# Mutating a minibinder against endoribonuclease YbeY

Target, YbeY from the Patescibacteria group: MSIRLEINNATKEKIDAKILKTAAKVFGKKMKINKQTVSVAFVDQAKIKKLNQQYRGLNRVTDVLSFADSGQSLGELIICYPQIKRQAKQMRQAIQTELVFIFIHGLLHLVGYDDATDKGRKEMTGLGKKLSNQILITN

Starting minibinder, 67 residues: MLTKEYFEKLMNHAKKNPEGRPGLFMQLKKVSPEEGKKFFLEVIEKAPPEERKVMIEVYEEYLKELK

Predicted structure:
Amino acid sequence: MSIRLEINNATKEKIDAKILKTAAKVFGKKMKINKQTVSVAFVDQAKIKKLNQQYRGLNRVTDVLSFADSGQSLGELIICYPQIKRQAKQMRQAIQTELVFIFIHGLLHLVGYDDATDKGRKEMTGLGKKLSNQILITN
Amino acid sequence: MLTKEYFEKLMNHAKKNPEGRPGLFMQLKKVSPEEGKKFFLEVIEKAPPEERKVMIEVYEEYLKELK
């Protein structure tokens, strides 16, 4: 069971994304996903705000956008690293902890989870925290 | 939009692992119960015999979610 991760950093920041390979491995085993690719693009706040407006109609920065695919690719995640840093600071957590949580949250969207309802949000958050803790302990 | 192809991907996750079922059902809530039932029956009809039991179990769980 494996997820192939392709990472592109479109920001000027140096981003340590090595933990995401571990996260993809843990997620792929948990969800029994075989031989699918996930593309990750790190973007700045201006870019993700524009994309969020274009695809969701929301004129604001968000931490991650997920675009599911039905083929060999599981889909694409677009992550706003500056927003991740801000959220980590606000929660008094390590940046890597928040990055892993948001990445797993994005992967859950790619496999159909949705947080539009309270029940969906609780299920996503619960499973997301469980997997994130597992990833952080093994790293 | 839930396409037949995306449904089949999510169904593949759901039959292999209970943790794949919530994602499938959340997407199925975005289509009519009639369309959701059609997706299931087409996949079950084409499935290998060894997979039909678990697929029917997922379908029955979906029918409970409709109520």

The site centred on target residues H109 to D114, where a helix ran into a loop with accessible backbone groups. Around it lay the target's hydrophobic M31, I33 and L74, the polar Q36, the loop from D69 to S73, and a helix bearing K119, G120 and E123. The binder met this surface with helices 1 and 2 and the loop between them.

All structures and binding effects described here, however plausible, were computed and not measured. Mutations were made in the binder, and each mutant was compared with the template, meaning the best design up to that point.

## Mutant 1

Changing L to M at position 10 was predicted to diminish binding greatly. In the template, this helix 1 leucine rested against target V111 and G112. The mutant could not be placed reliably on the target, so it is only an inference that branched leucine fitted better than the longer, more flexible methionine.

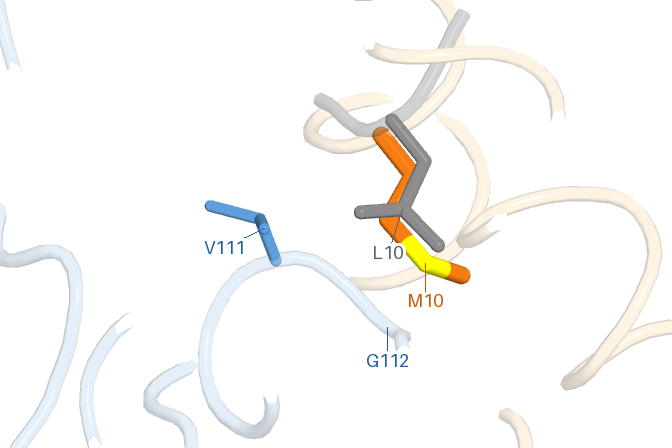
L to M at position 10 near target V111 and G112, with the old side chain in gray, the new one in orange and target residues in blue. Only one of the repeated predictions is pictured each time, with dashes for its possible hydrogen bonds; a bond that most other predictions lack is treated as absent in the text.

## Mutant 2

With G to S at position 23, M to I at 26, K to N at 30 and E to Q at 65, the design ranked far worse. Binder M26 had lain against target Y113, D114, G120 and E123, and binder K30 had formed a salt bridge with target D114, which neutral asparagine cannot do. No dependable complex emerged to show which change mattered.

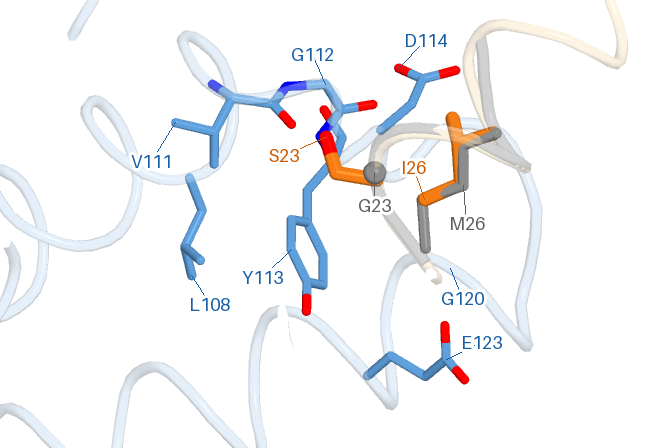
M to I at position 26 and G to S at 23, overlaid on the template's pose near target V111 to D114, G120 and E123.

## Mutant 3

Mutating K to Q at position 9 was predicted to boost binding. Like lysine, this helix 1 glutamine hydrogen bonded to target Q36 and the backbone of target D69 and G71, although the bond to target S73 was lost. Its amide, both donor and acceptor, may have suited this polar patch. Nearby, binder H13 traded contact with target V111 for a hydrogen bond to target Q36. This mutant became the template.

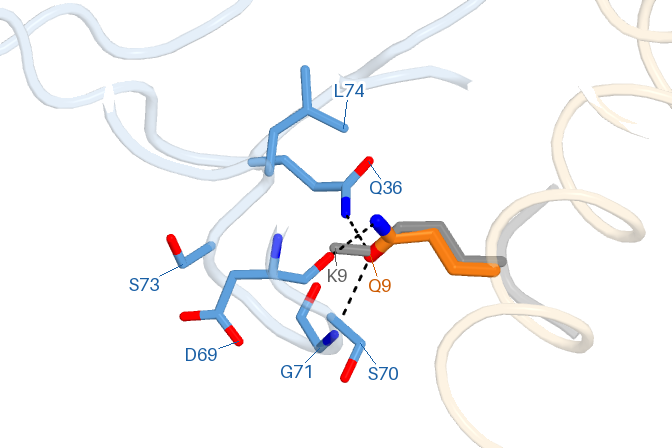
K to Q at position 9, with target Q36, D69, S70, G71 and S73.

## Mutant 4

After Y to R at position 6, Q to R at 9, K to A at 15 and G to Q at 23, predicted affinity fell sharply. Binder Y6 had hydrogen bonded to the backbone of target L110 and G112, while binder Q9 had held the target loop around S70. Both helix 1 contacts were altered at once, and the modelled complex was too uncertain to interpret.

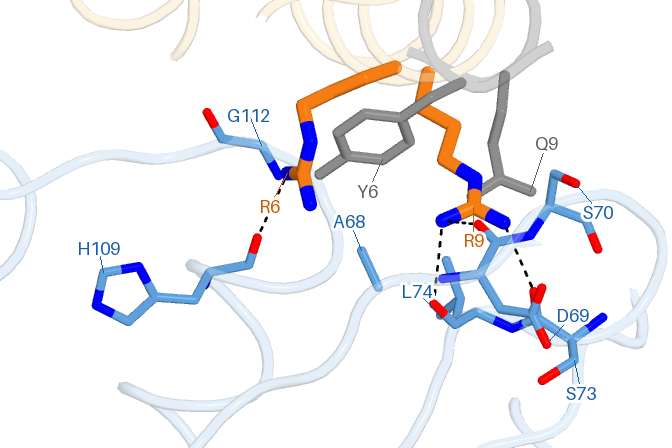
Q to R at position 9 and Y to R at 6, among target A68, D69, S70, H109 and G112.

## Mutant 5

The combination of Q to I at position 9, P to D at 22, K to R at 30 and E to Y at 65 was predicted to be strongly deleterious. No trustworthy binding mode was found. Isoleucine cannot make glutamine's side-chain hydrogen bonds, and aspartate may have been a poor substitute for proline against target Y113, but neither mutation was tested alone.

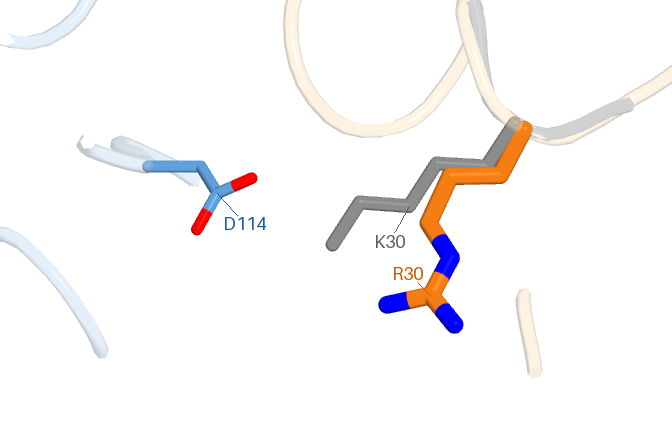
K to R at position 30, overlaid on the template's pose beside target D114.

## Mutant 6

A mutant carrying K to Q at position 16, P to V at 22, G to L at 23 and M to H at 26 ranked far worse. Its placement was unreliable. Binder G23 had only grazed target V111, G112 and Y113, and a leucine there might have crowded that loop, though the neighbouring helix 2 mutations could equally have been responsible.

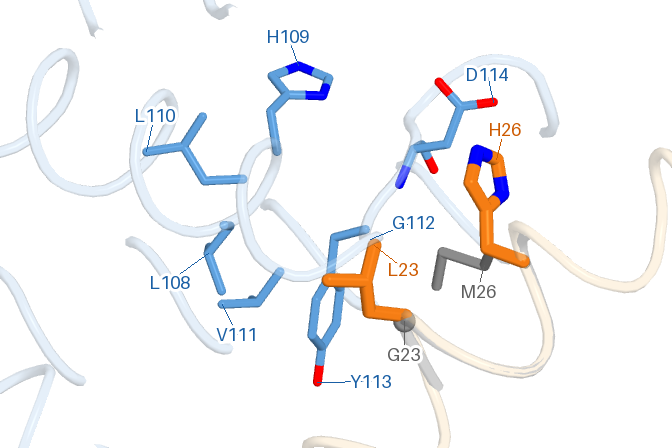
M to H at position 26 and G to L at 23, superposed on the template's pose along target L108 to D114.

## Mutant 7

Together, Q to D at position 9, L to R at 10, N to V at 17 and E to M at 19 were predicted to diminish binding severely. The mutant had no well-defined pose. It put a charge beside hydrophobic target V111 and removed side chains that had engaged target K30: binder N17 through its backbone, and binder E19 through a salt bridge.

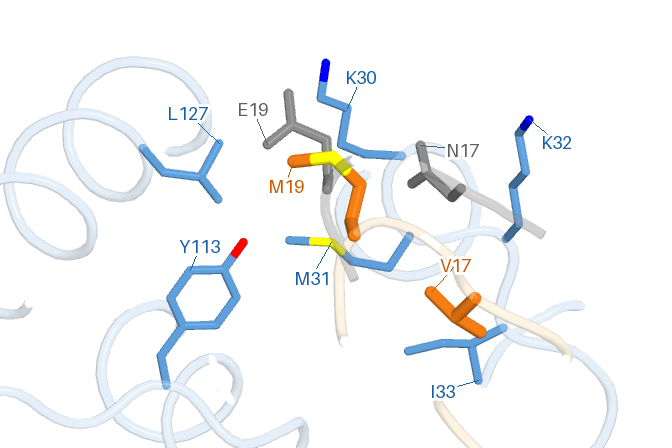
E to M at position 19 and N to V at 17, near target K30 to I33, Y113 and L127.

## Mutant 8

On changing M to Y at position 26, predicted affinity fell steeply. The helix 2 methionine had spanned target Y113, D114, G120 and E123. A rigid ring may have been harder to accommodate in this particular template, but there was no reliable pose to confirm that.

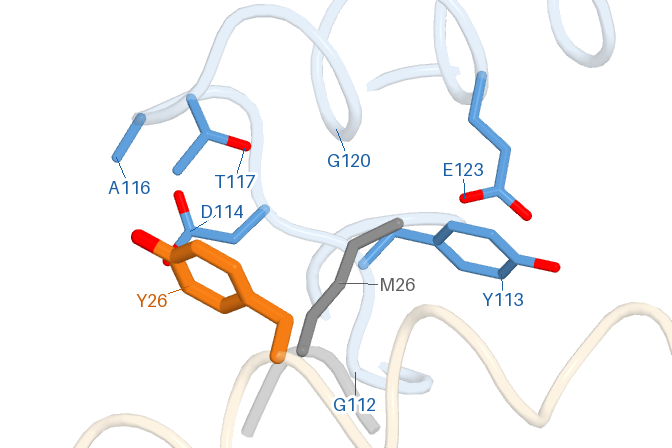
M to Y at position 26, facing target Y113, D114, G120 and E123.

## Mutant 9

Combining Q to K at position 9, G to L at 20, Q to E at 27 and F to M at 39 was predicted to be highly deleterious. The docking was uncertain. The first mutation undid the gain of mutant 3. Binder Q27 had also hydrogen bonded to the backbone of target G112, a bond that glutamate, lacking an amide donor, might not have kept.

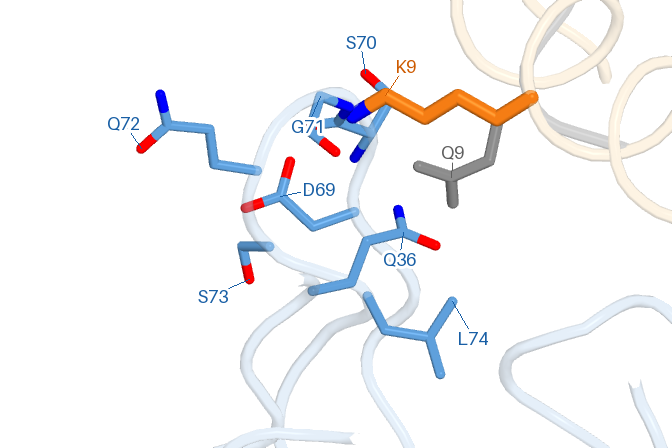
Q to K at position 9, laid over the template's pose with target Q36 and D69 to L74.

## Mutant 10

With P to R at position 22, the design ranked worse. Arginine kept proline's contact with target Y113 and added a salt bridge to target E123, but it also came close to the positive target K119. That repulsion may have outweighed both the bridge and the contacts gained by binder Y6, H13 and K16.

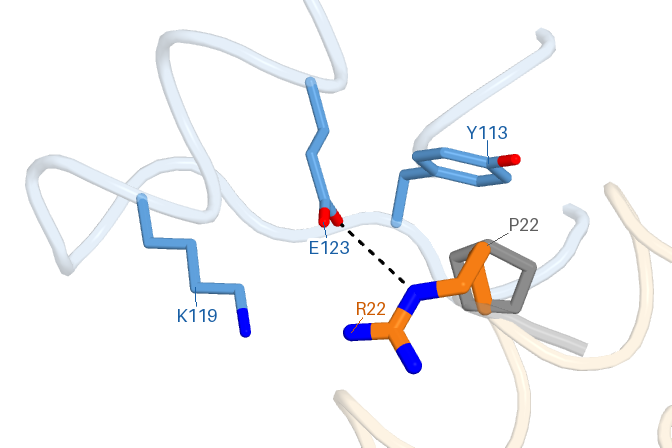
P to R at position 22, with target Y113, K119 and E123.

## Mutant 11

The mutation N to L at position 17 was predicted to be strongly deleterious. This loop asparagine had touched target K32 and hydrogen bonded to the backbone of target K30. Leucine's side chain cannot make such a bond, a plausible cause, although the mutant gave no credible complex to inspect.

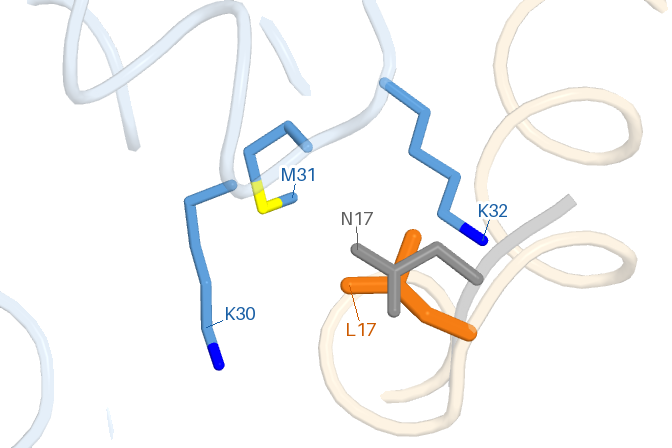
N to L at position 17, beside target K30, M31 and K32.

## Mutant 12

When L to M at position 10, G to S at 23, K to Q at 30 and E to D at 65 were combined, predicted affinity fell a long way. The binder's position was unresolved. Mutant 1 suggested that replacing the leucine against target V111 could have sufficed, so the cost of giving up the salt bridge to target D114 remained unknown.

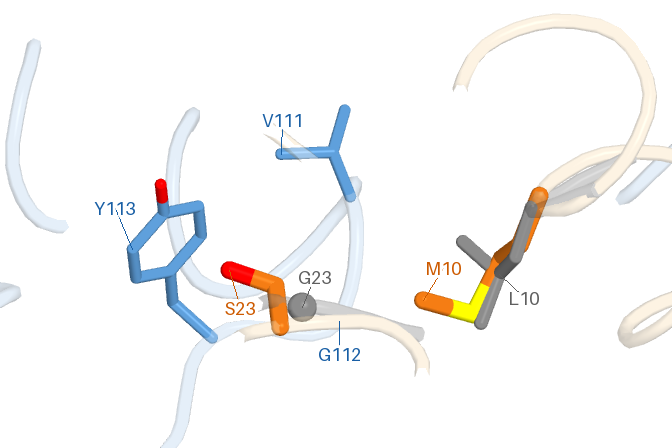
G to S at position 23 and L to M at 10, overlaid on the template's pose by target V111, G112 and Y113.

## Mutant 13

With H to F at position 13, predicted affinity rose. Histidine had touched target I33 and hydrogen bonded to target Q36, whereas phenylalanine nestled among target I33, L74 and V111. Covering this hydrophobic cluster apparently outweighed losing that bond and the contact of binder E19 with target M31. The design with Q9 and F13 became the template.

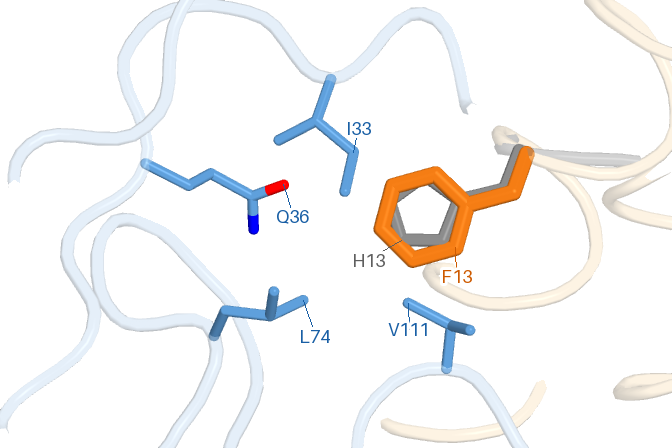
H to F at position 13, among target I33, Q36, L74 and V111.

## Mutant 14

Repeated on the new template, M to Y at position 26 ranked worse. Tyrosine stayed against target D114 and G120 and hydrogen bonded to the latter's backbone, but lost methionine's packing with target Y113 and E123. The new bond seemingly did not compensate.

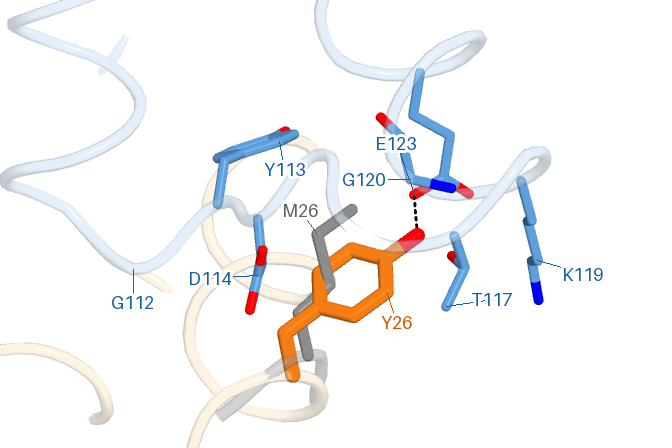
M to Y at position 26, near target Y113, D114, K119, G120 and E123.

## Mutant 15

Changing G to L at position 20 was predicted to diminish binding greatly. Glycine had only brushed target M31, while leucine reached target M31, I33 and V111. Binder N17 gained contact with target M31, and binder E19 gave up packing on target K30 while forming a salt bridge with target K130. These contacts did not readily explain the drop.

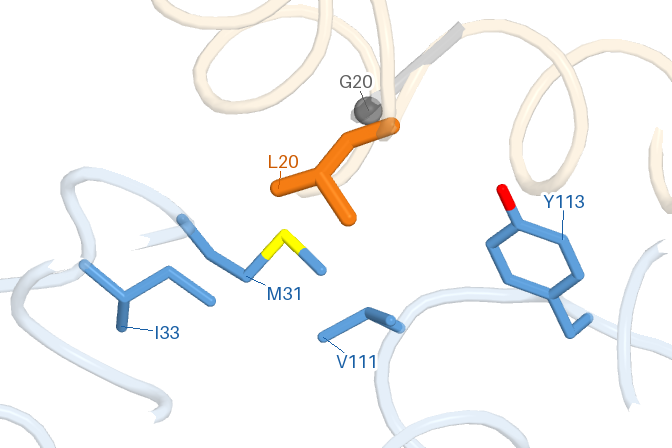
G to L at position 20, with target M31, I33, V111 and Y113.

## Mutant 16

The mutation V to I at position 31 was predicted to be neutral. Neither side chain made lasting contact with the target from this binder loop, and the template was kept.

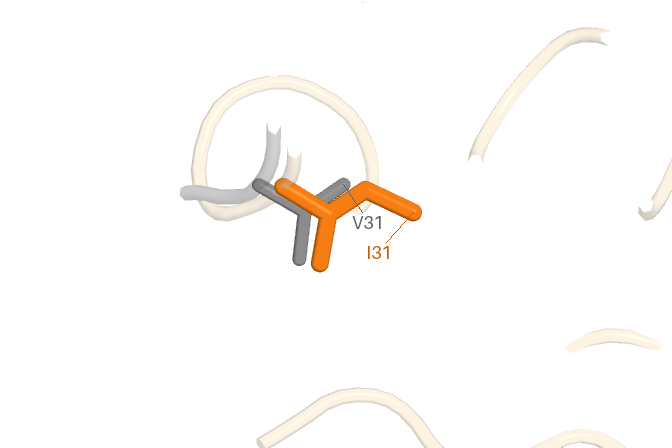
V to I at position 31, with no target residue close enough to draw.

## Mutant 17

Together, Y to R at position 6, G to L at 20, P to K at 22 and M to Y at 26 were predicted to boost binding greatly. Binder R6 kept the backbone hydrogen bond to target L110 but not the contacts with target A68 and G112. Binder L20 covered target M31, I33 and V111, and binder K22 lay against target Y113. Unlike in mutant 14, binder Y26 packed against target Y113 as well as D114 and G120, and hydrogen bonded to target E123.

Other backbone hydrogen bonds shifted, from target D69 to S73 for binder Q9 and from target K30 to M31 for binder N17. Since L20 and Y26 had each ranked below this same template alone, the mutations appeared to depend on one another, and none could be credited singly. All four were carried forward.

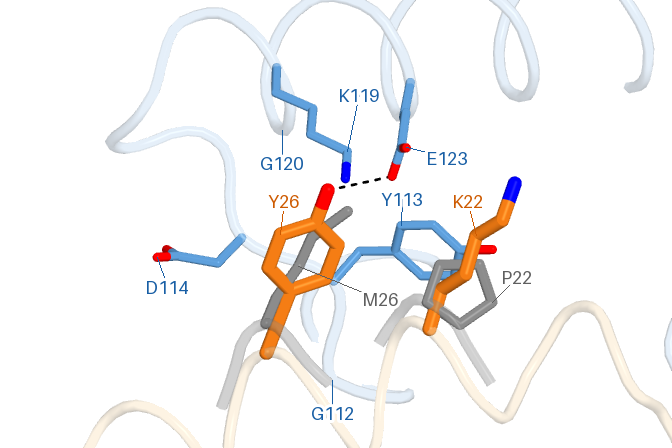
M to Y at position 26 and P to K at 22, near target Y113, D114, K119, G120 and E123.

## The final design

Mutant 17 was the best overall and ranked far better than the start, with a confidently modelled interface. It carried the new residues R6, Q9, F13, L20, K22 and Y26.

Final sequence: MLTKERFEQLMNFAKKNPELRKGLFYQLKKVSPEEGKKFFLEVIEKAPPEERKVMIEVYEEYLKELK

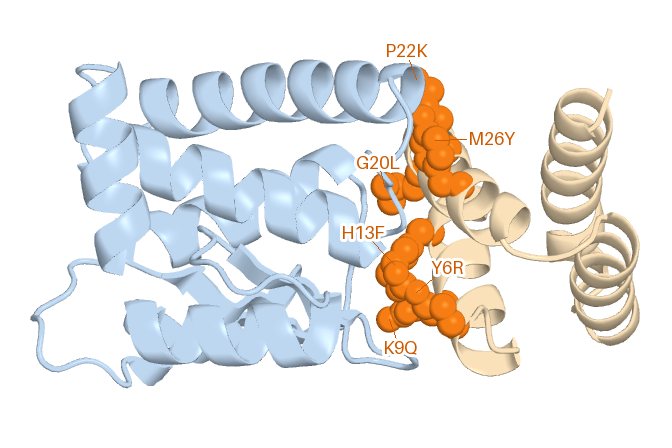
The whole final complex, with the target in pale blue, the binder in pale orange and the side chains that differ from the start as orange spheres.

## What the target wants from a binder

The predictions favored a hydrophobic centre, with binder L10 on target V111 and binder F13 among target I33, L74 and V111. Around it they favored neutral amides that hydrogen bond to the target backbone: binder Q9, N17 and probably Q27, which was never mutated alone. On helix 2, binder E19, K22 and Y26 gathered around target Y113.

Binder L20 and Y26 were favored only as part of the set with R6 and K22, so the four are best transferred together. The changes to avoid, on these predictions, were methionine at position 10, leucine at 17, a lone switch to arginine at 22 near target K119, and leucine at 20 or tyrosine at 26 in isolation.